# Design review: a minibinder against a Verrucomicrobiota [Fe-S]-binding protein

Target, an [Fe-S]-binding protein or possibly one domain of it: MTTPTTHSGSTGPKVGSEKLVKLSEAAASHLMGLLQKKEYPMGALKVSVVGGGCSGLQYQMELVPGAGPKDIVVESRGVRISVDPKSAVFISGSEVDFSTDLLKGGFRVTNPNARATCSCGDSFST

Starting minibinder, 79 residues: SKDKLKRFYREVFEELAERLPEEKREVFEEAFEAFLDVVDDSDDEEEELEIMIRLVNIFFPDGSAERLVKRKYREFVGN

Predicted structure:
Amino acid sequence: MTTPTTHSGSTGPKVGSEKLVKLSEAAASHLMGLLQKKEYPMGALKVSVVGGGCSGLQYQMELVPGAGPKDIVVESRGVRISVDPKSAVFISGSEVDFSTDLLKGGFRVTNPNARATCSCGDSFST
Amino acid sequence: SKDKLKRFYREVFEELAERLPEEKREVFEEAFEAFLDVVDDSDDEEEELEIMIRLVNIFFPDGSAERLVKRKYREFVGN
Repeated sequence: MTTPTTHSGSTGPKVGSEKLVKLSEAAASHLMGLLQKKEYPMGALKVSVVGGGCSGLQYQMELVPGAGPKDIVVESRGVRISVDPKSAVFISGSEVDFSTDLLKGGFRVTNPNARATCSCGDSFST
Repeated sequence: SKDKLKRFYREVFEELAERLPEEKREVFEEAFEAFLDVVDDSDDEEEELEIMIRLVNIFFPDGSAERLVKRKYREFVGN
């Protein structure tokens, strides 16, 4: 006899793969600490592509207490990443990294597949 | 209707996906599935086309896919 589950019929967010977006080890380590400090038991890093940069896409990242109902959720290195459908279109293949570099400190999104005719990190010009 | 529009984009996606190496095809498909959710949630067909064009330019940066999408879209809307 199977037991009923309480999460049956949930409209929860879609599950994506790390092919969509993933975390470096450094990023995951820092995010785990931040999520614990925020006391977000269902917390995620929300990653969004924001319009308005004349040279291409800009990424916005924030800690959220939970993924939105239409978001795609990817679990990477024990941390949830939440991405809205429009942002997911442009994030595909990207990695979130964390650096203490003086010039580039903090979280950033990189795309290792950026073509050589565009600078890395700025390759999404249309 | 949205069903007809989604079928159009799917046909274009499938033609383009055949041109990619296997490892990139899976990433392209995941992006395309997210794009179909945008089509379901939006009534701005001009914006949707722009998003599709930006999507294909990520995977085909030489502009060949953009030209294909634009040509097929003009045929689809019945110029």

The site centres on a helical stretch of the target containing Pro85, Lys86, Ala88, Val89 and Phe90. Around it lie Ile72, on a strand, and loop residues including Lys14, Lys19, Lys70, Ser92, Gly93 and Asn113.

All structures and outcomes here are computed predictions, and no binding has been measured. Each step is compared with the working design, the best so far. Initially that is the starting sequence, which has no reliable placement on the target.

## Helix 3 and the target's Phe90

Step 1 introduces I58M+F60T, and predicted affinity rises. The binder now takes a defined position, with Met58 on its helix 3 lying against the target's Phe90, while its loop residue Thr60 makes no lasting contact. Flexible methionine plausibly suits the aromatic ring, but either replacement could be responsible. Both carry forward.

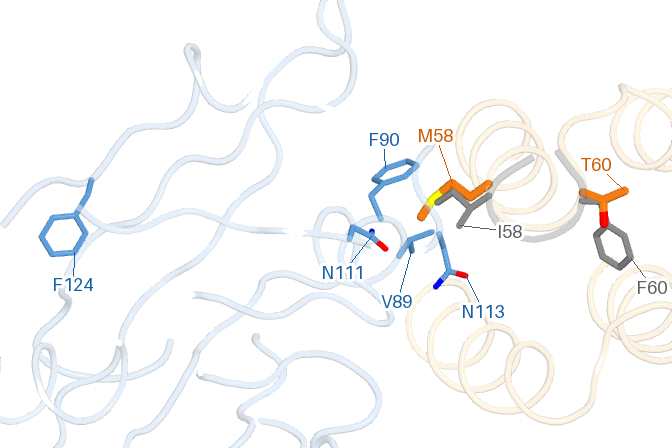
I58M+F60T near the target's Val89, Phe90 and Asn113, with old side chains gray, new ones orange and target residues blue. Only one of the repeated predictions is pictured each time, with dashes for its possible hydrogen bonds; a bond that most other predictions lack is treated as absent in the text.

Step 2, K24H+I51Y, is predicted to diminish binding greatly and is dropped. The binder's Lys24 only grazes the target's Asn113, whereas Ile51 nestles among the target's Lys86, Val89 and Phe90. The variant cannot be placed reliably. Crowding by tyrosine is the likelier cause, though histidine may contribute.

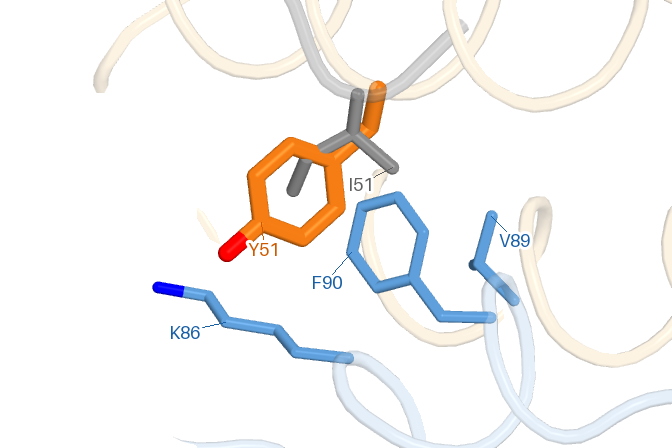
I51Y beside the target's Lys86, Val89 and Phe90.

## Helix 2 and the surface around the target's Pro85

With D41Q in step 3, predicted affinity rises, and the replacement is kept. On binder helix 2, Asp41 brushes the target's Lys70; Gln41 brushes both Lys70 and Pro85. Farther away, the binder's Val27 gains a backbone hydrogen bond to the target's Ser92. The local contacts explain little, so the benefit may lie in how the whole helix settles.

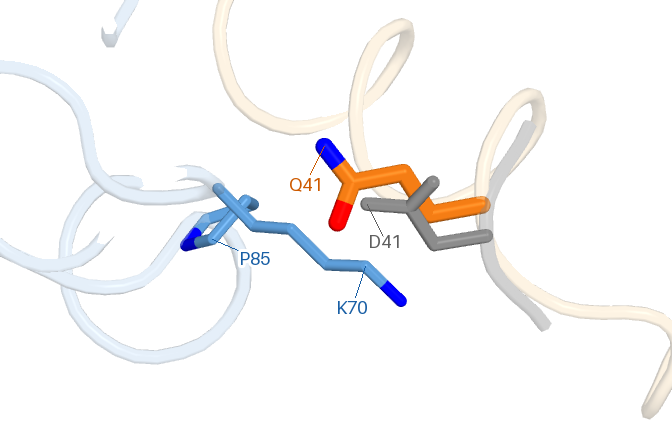
D41Q with the target's Lys70 and Pro85.

Step 4 combines A34G+V38A+Q41E, and predicted affinity falls steeply. In the working design, Ala34 rests on the target's Ala88 and Val89, and Val38 on its Pro85 and Lys86. The variant has no dependable binding position and is discarded. Trimming both side chains probably removes nonpolar packing, although the return of negative charge at binder position 41 could also matter.

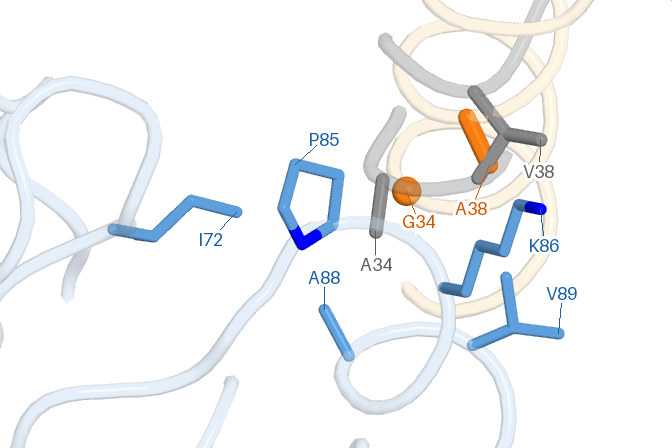
V38A+A34G facing the target's Pro85, Lys86, Ala88 and Val89.

In step 5, D37L is predicted to boost binding greatly and joins the working design. The binder's Asp37 forms a salt bridge with the target's Lys14 and touches its Pro85. Leucine gives up the charge pair but lies against both residues and also reaches the target's Ile72. Covering this nonpolar patch appears to be worth more than the salt bridge.

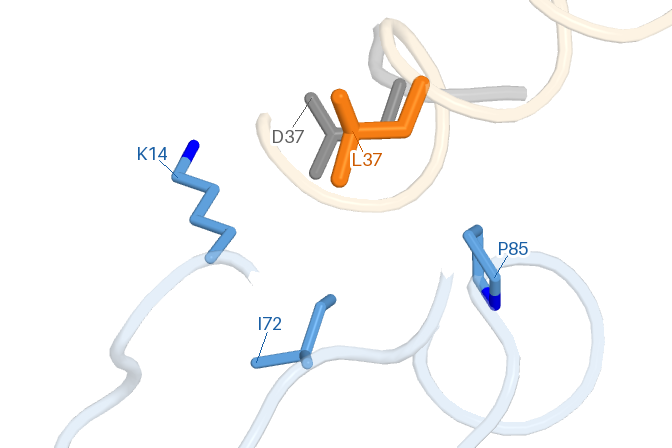
D37L among the target's Lys14, Ile72 and Pro85.

## Both helices across the target's Val89 and neighbouring loops

Step 6 makes N57R+F59Y+D62G, and predicted affinity rises; all three are retained. Binder positions 57 and 62 have no persistent target contact before or after. Tyr59 leans on the target's Asn113 as phenylalanine does, and the binder's Met58 now reaches Asn113 too. That added packing may help, but no single replacement can take the credit.

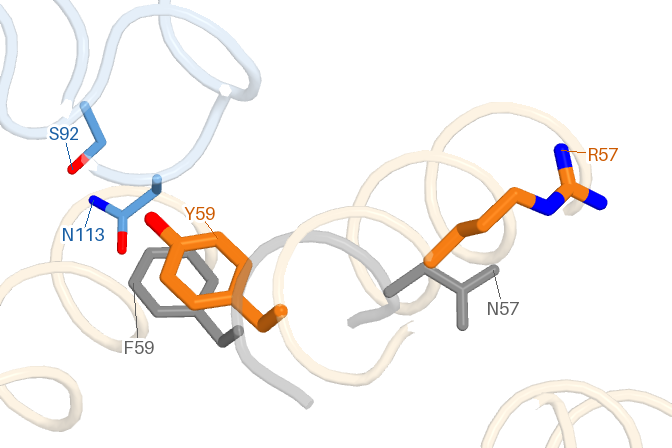
F59Y+N57R with the target's Ser92 and Asn113.

K24R+A31V+A34I, step 7, is predicted to diminish binding sharply and is set aside. Arg24 turns a glancing contact with the target's Asn113 into a hydrogen bond, Val31 stays on the target's Val89, and Ile34 additionally reaches its Leu20, Ile72 and Pro85. However, the binder's Val27 loses its hold on the target's Ser92 and Gly93, backbone hydrogen bond included. Larger side chains in place of the alanines may lever helix 2 away from that loop.

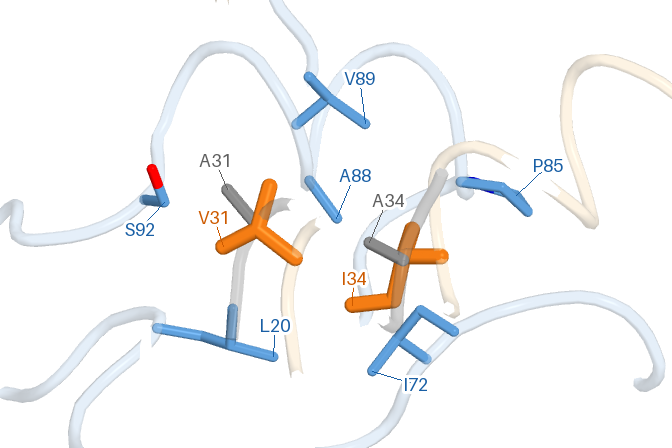
A34I+A31V with the target's Leu20, Ile72, Pro85, Ala88 and Val89.

Step 8 tries L37S+Q41D+Y59Q, and predicted affinity falls a long way. Ser37 hydrogen-bonds to the target's Lys14 but no longer covers its Ile72. Asp41 lacks the hydrogen bond that Gln41 by now makes to the target's Lys70 backbone, and binder positions 58 and 59 both leave the target's Asn113. Any of these losses could contribute, and the working design stands.

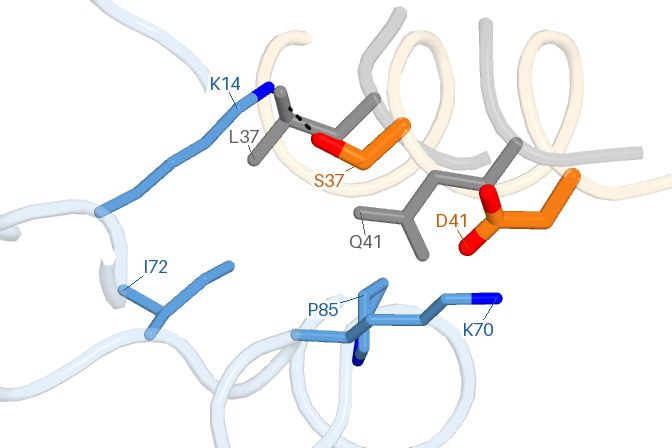
L37S+Q41D near the target's Lys14, Lys70, Ile72 and Pro85.

For A31G+L37D in step 9, the fall in predicted affinity is large, so neither is kept. Asp37 recovers the salt bridge to the target's Lys14 at the expense of leucine's packing, while Gly31 only skims the target's Val89, on which alanine rests. Step 5 suggests that losing leucine explains at least part of the result.

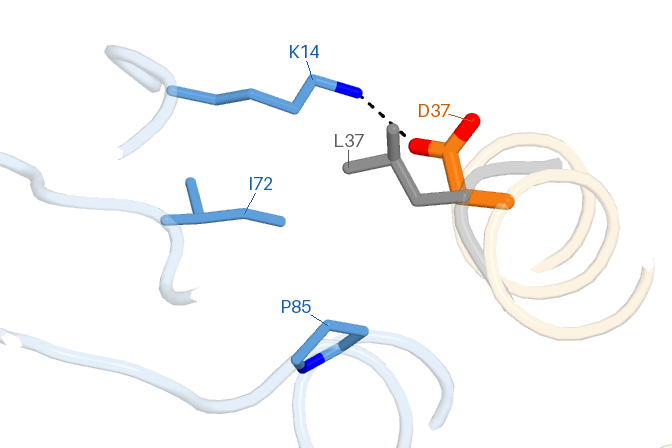
D37's replacement reversed as L37D, beside the target's Lys14, Ile72 and Pro85.

Step 10, A34G+E47W+Y59V, is predicted to diminish binding severely and is rejected. The replacements remove Ala34's methyl group from the target's Ala88 and Val89, Glu47's salt bridge from its Lys86, and Tyr59's ring from its Asn113. No reliable arrangement of the complex remains, and the three effects cannot be separated.

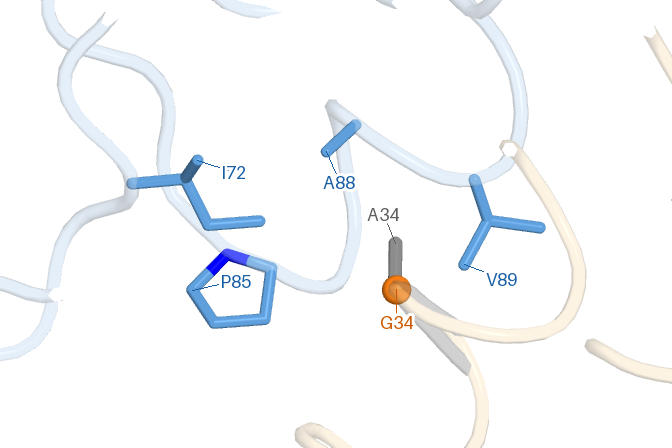
A34G laid onto the earlier design's pose, with the target's Ile72, Pro85, Ala88 and Val89.

## Along helix 2 from the target's Ser92 loop

Step 11 makes V27P, and predicted affinity is essentially unchanged. Proline preserves the backbone hydrogen bond to the target's Ser92, while side-chain packing moves from the target's Ser92 and Gly93 to its Asn113. Proline is often tolerated early in a helix, which may apply here. Valine stays.

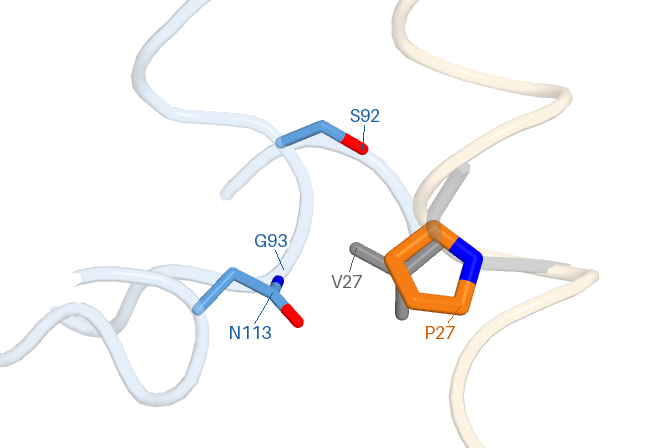
V27P with the target's Ser92, Gly93 and Asn113.

After F35G in step 12, predicted affinity falls sharply, and phenylalanine is retained. Both residues merely graze the target's Val89, so direct contact does not explain the result. The binder's Met58 also loses touch with the target's Asn113. Phe35 may support the binder's own fold, which glycine could loosen.

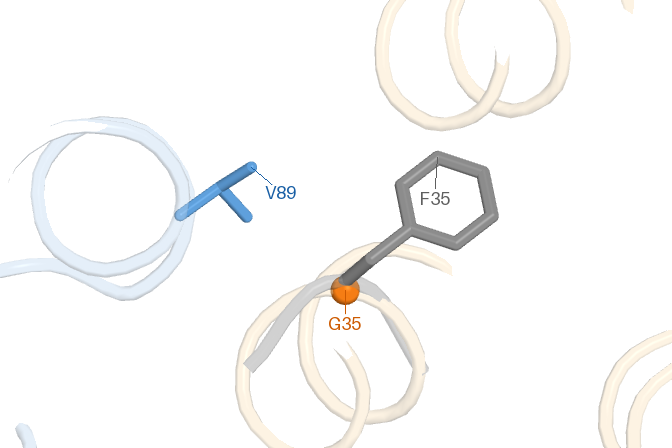
F35G near the target's Val89.

Step 13 brings E30N+L37F+I51Y, which is predicted to diminish binding greatly and goes no further. Asn30 has only light contact with the target's Lys19, against which glutamate packs. Phe37 keeps the target's Ile72 and Pro85 but loses its Lys14, and Tyr51 loses its Val89. The rings may fit less well than branched side chains, although neither is tested alone.

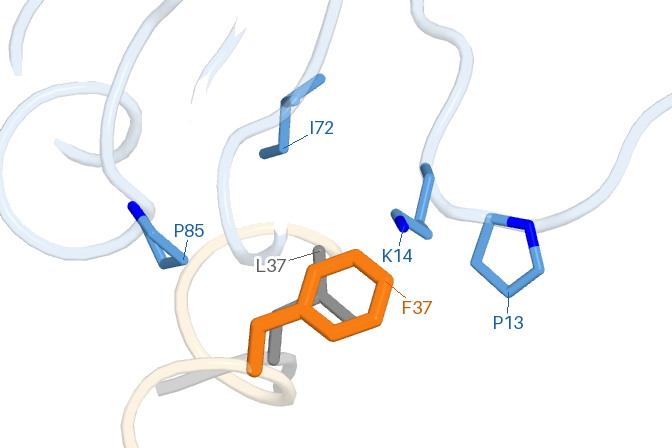
L37F beside the target's Pro13, Lys14, Ile72 and Pro85.

With A31P in step 14, predicted affinity falls heavily, so alanine remains. Proline still meets the target's Val89 and adds its Ser92, but the binder's Val27 loses its hydrogen bond and packing at that loop, as in step 7. Deeper into helix 2 than position 27, a proline probably distorts the backbone.

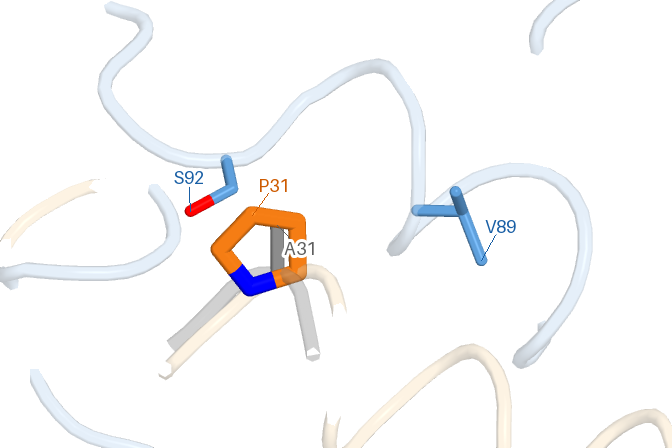
A31P against the target's Val89 and Ser92.

Step 15 pairs V27P+R57Q, and predicted affinity holds about level. Pro27 again keeps the backbone bond to the target's Ser92 and shifts toward its Asn113. Neither arginine nor glutamine at binder position 57 engages the target steadily, suggesting that arginine is dispensable. The pair is not adopted.

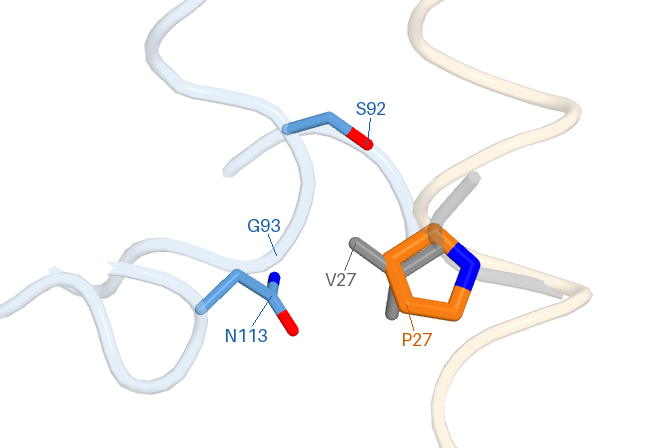
V27P alongside the target's Ser92, Gly93 and Asn113.

## The target's loop lysines and Asn113

In step 16, L37I+Q41K is predicted to diminish binding and is left out. Ile37 meets the same target residues as leucine: Lys14, Ile72 and Pro85. Lys41 loses glutamine's hydrogen bond to the target's Lys70 backbone and brings like charges close. That is the more visible explanation, though isoleucine's different shape and lower helix preference may also count.

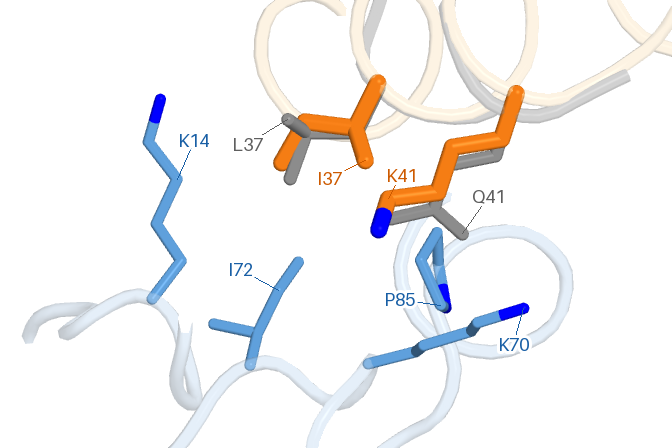
L37I+Q41K with the target's Lys14, Lys70, Ile72 and Pro85.

E26A, step 17, leaves predicted affinity much as it is. The binder's Glu26 forms a salt bridge with the target's Lys19, which alanine hardly reaches. The charge pair seems to contribute little, perhaps because water competes for both partners. The working design keeps glutamate.

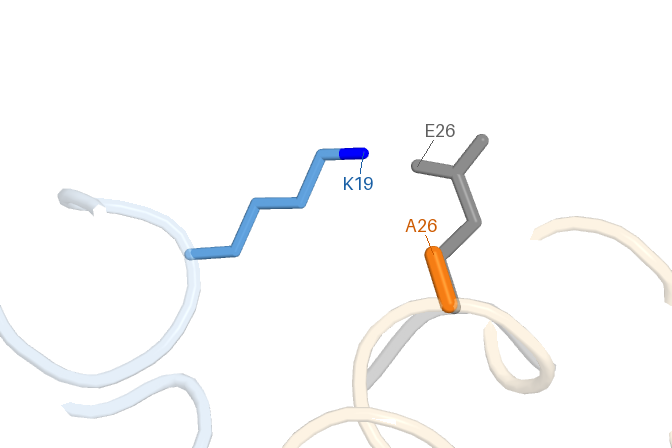
E26A opposite the target's Lys19.

Step 18 applies V27Y+M58D+Y59Q, and predicted affinity falls. Tyr27 retains the backbone bond to the target's Ser92 and adds packing on its Lys19 and Asn113. Asp58 and Gln59, however, disengage, giving up their predecessors' contacts around the target's Phe90 and Asn113. The loss on helix 3 plausibly outweighs anything tyrosine adds, and none is kept.

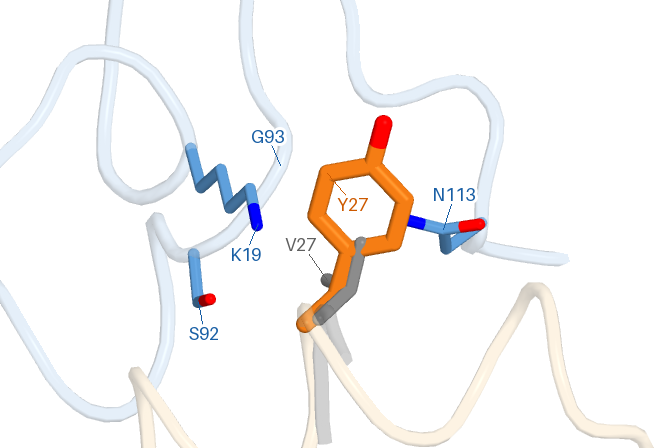
V27Y among the target's Lys19, Ser92, Gly93 and Asn113.

In step 19, E30Y+V38G+M58H is predicted to diminish binding sharply and is not carried forward. Tyr30 keeps the target's Lys19 and adds its Ser17, while His58 stays on the target's Phe90 and exchanges Asn113 for Ala114. Gly38 loses nearly all of valine's contact with the target's Pro85 and Lys86. That gap is a likely cause, consistent with step 4, but it is not isolated.

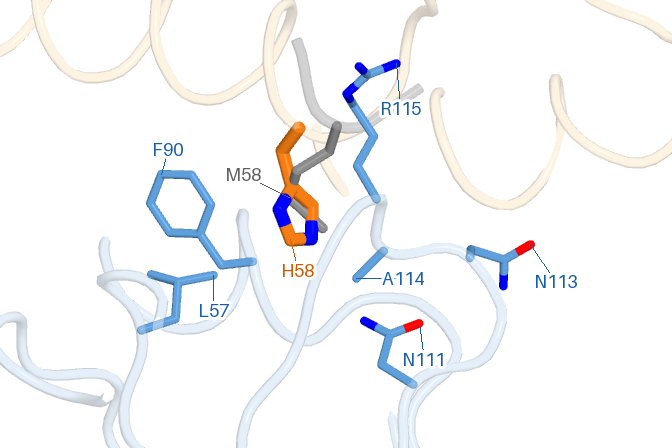
M58H near the target's Phe90, Asn113 and Ala114.

## The whole interface

The best design overall is the one from step 6, carrying D37L+D41Q+N57R+I58M+F59Y+F60T+D62G. Its predicted affinity is far above that of the start, and its interface is modelled with confidence.

Final sequence: SKDKLKRFYREVFEELAERLPEEKREVFEEAFEAFLLVVDQSDDEEEELEIMIRLVRMYTPGGSAERLVKRKYREFVGN

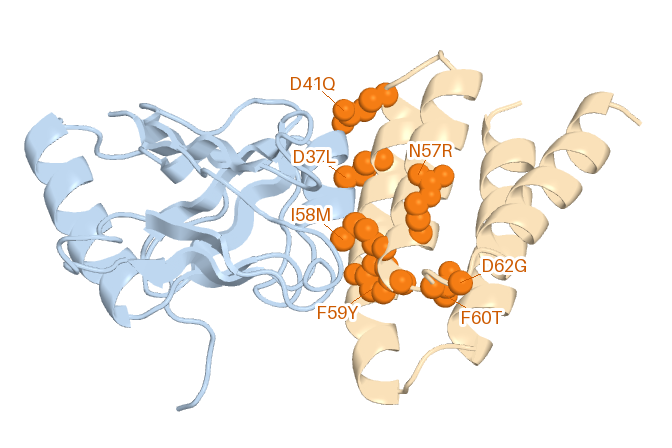
The final complex, with the target pale blue, the binder pale orange and side chains that differ from the start as orange spheres.

The predictions favor a binder whose helices 2 and 3 lay a closely fitted nonpolar face over the target's helix from Pro85 to Phe90. The clearest preference is for leucine over aspartate at binder position 37, against the target's Lys14, Ile72 and Pro85. Neutral glutamine is favored at binder position 41, beside the target's Lys70.

Evidence mostly from combined replacements supports small alanines at binder positions 31 and 34, branched nonpolar side chains at 38 and 51, methionine at 58 and an aromatic ring at 59. The binder's Phe35 appears important despite minimal target contact. Its Arg54 and Leu55 cover the target's Phe90 and Val89 respectively but are untested, and its Glu47, paired with the target's Lys86, is never changed alone.

Binder positions 26, 27 and 57 tolerate the substitutions alanine, proline and glutamine respectively, with the backbone bond to the target's Ser92 intact. The predictions argue against glycine within helix 2, proline at 31, added bulk at 31 and 34 together, and trading nonpolar packing for a salt bridge at 37.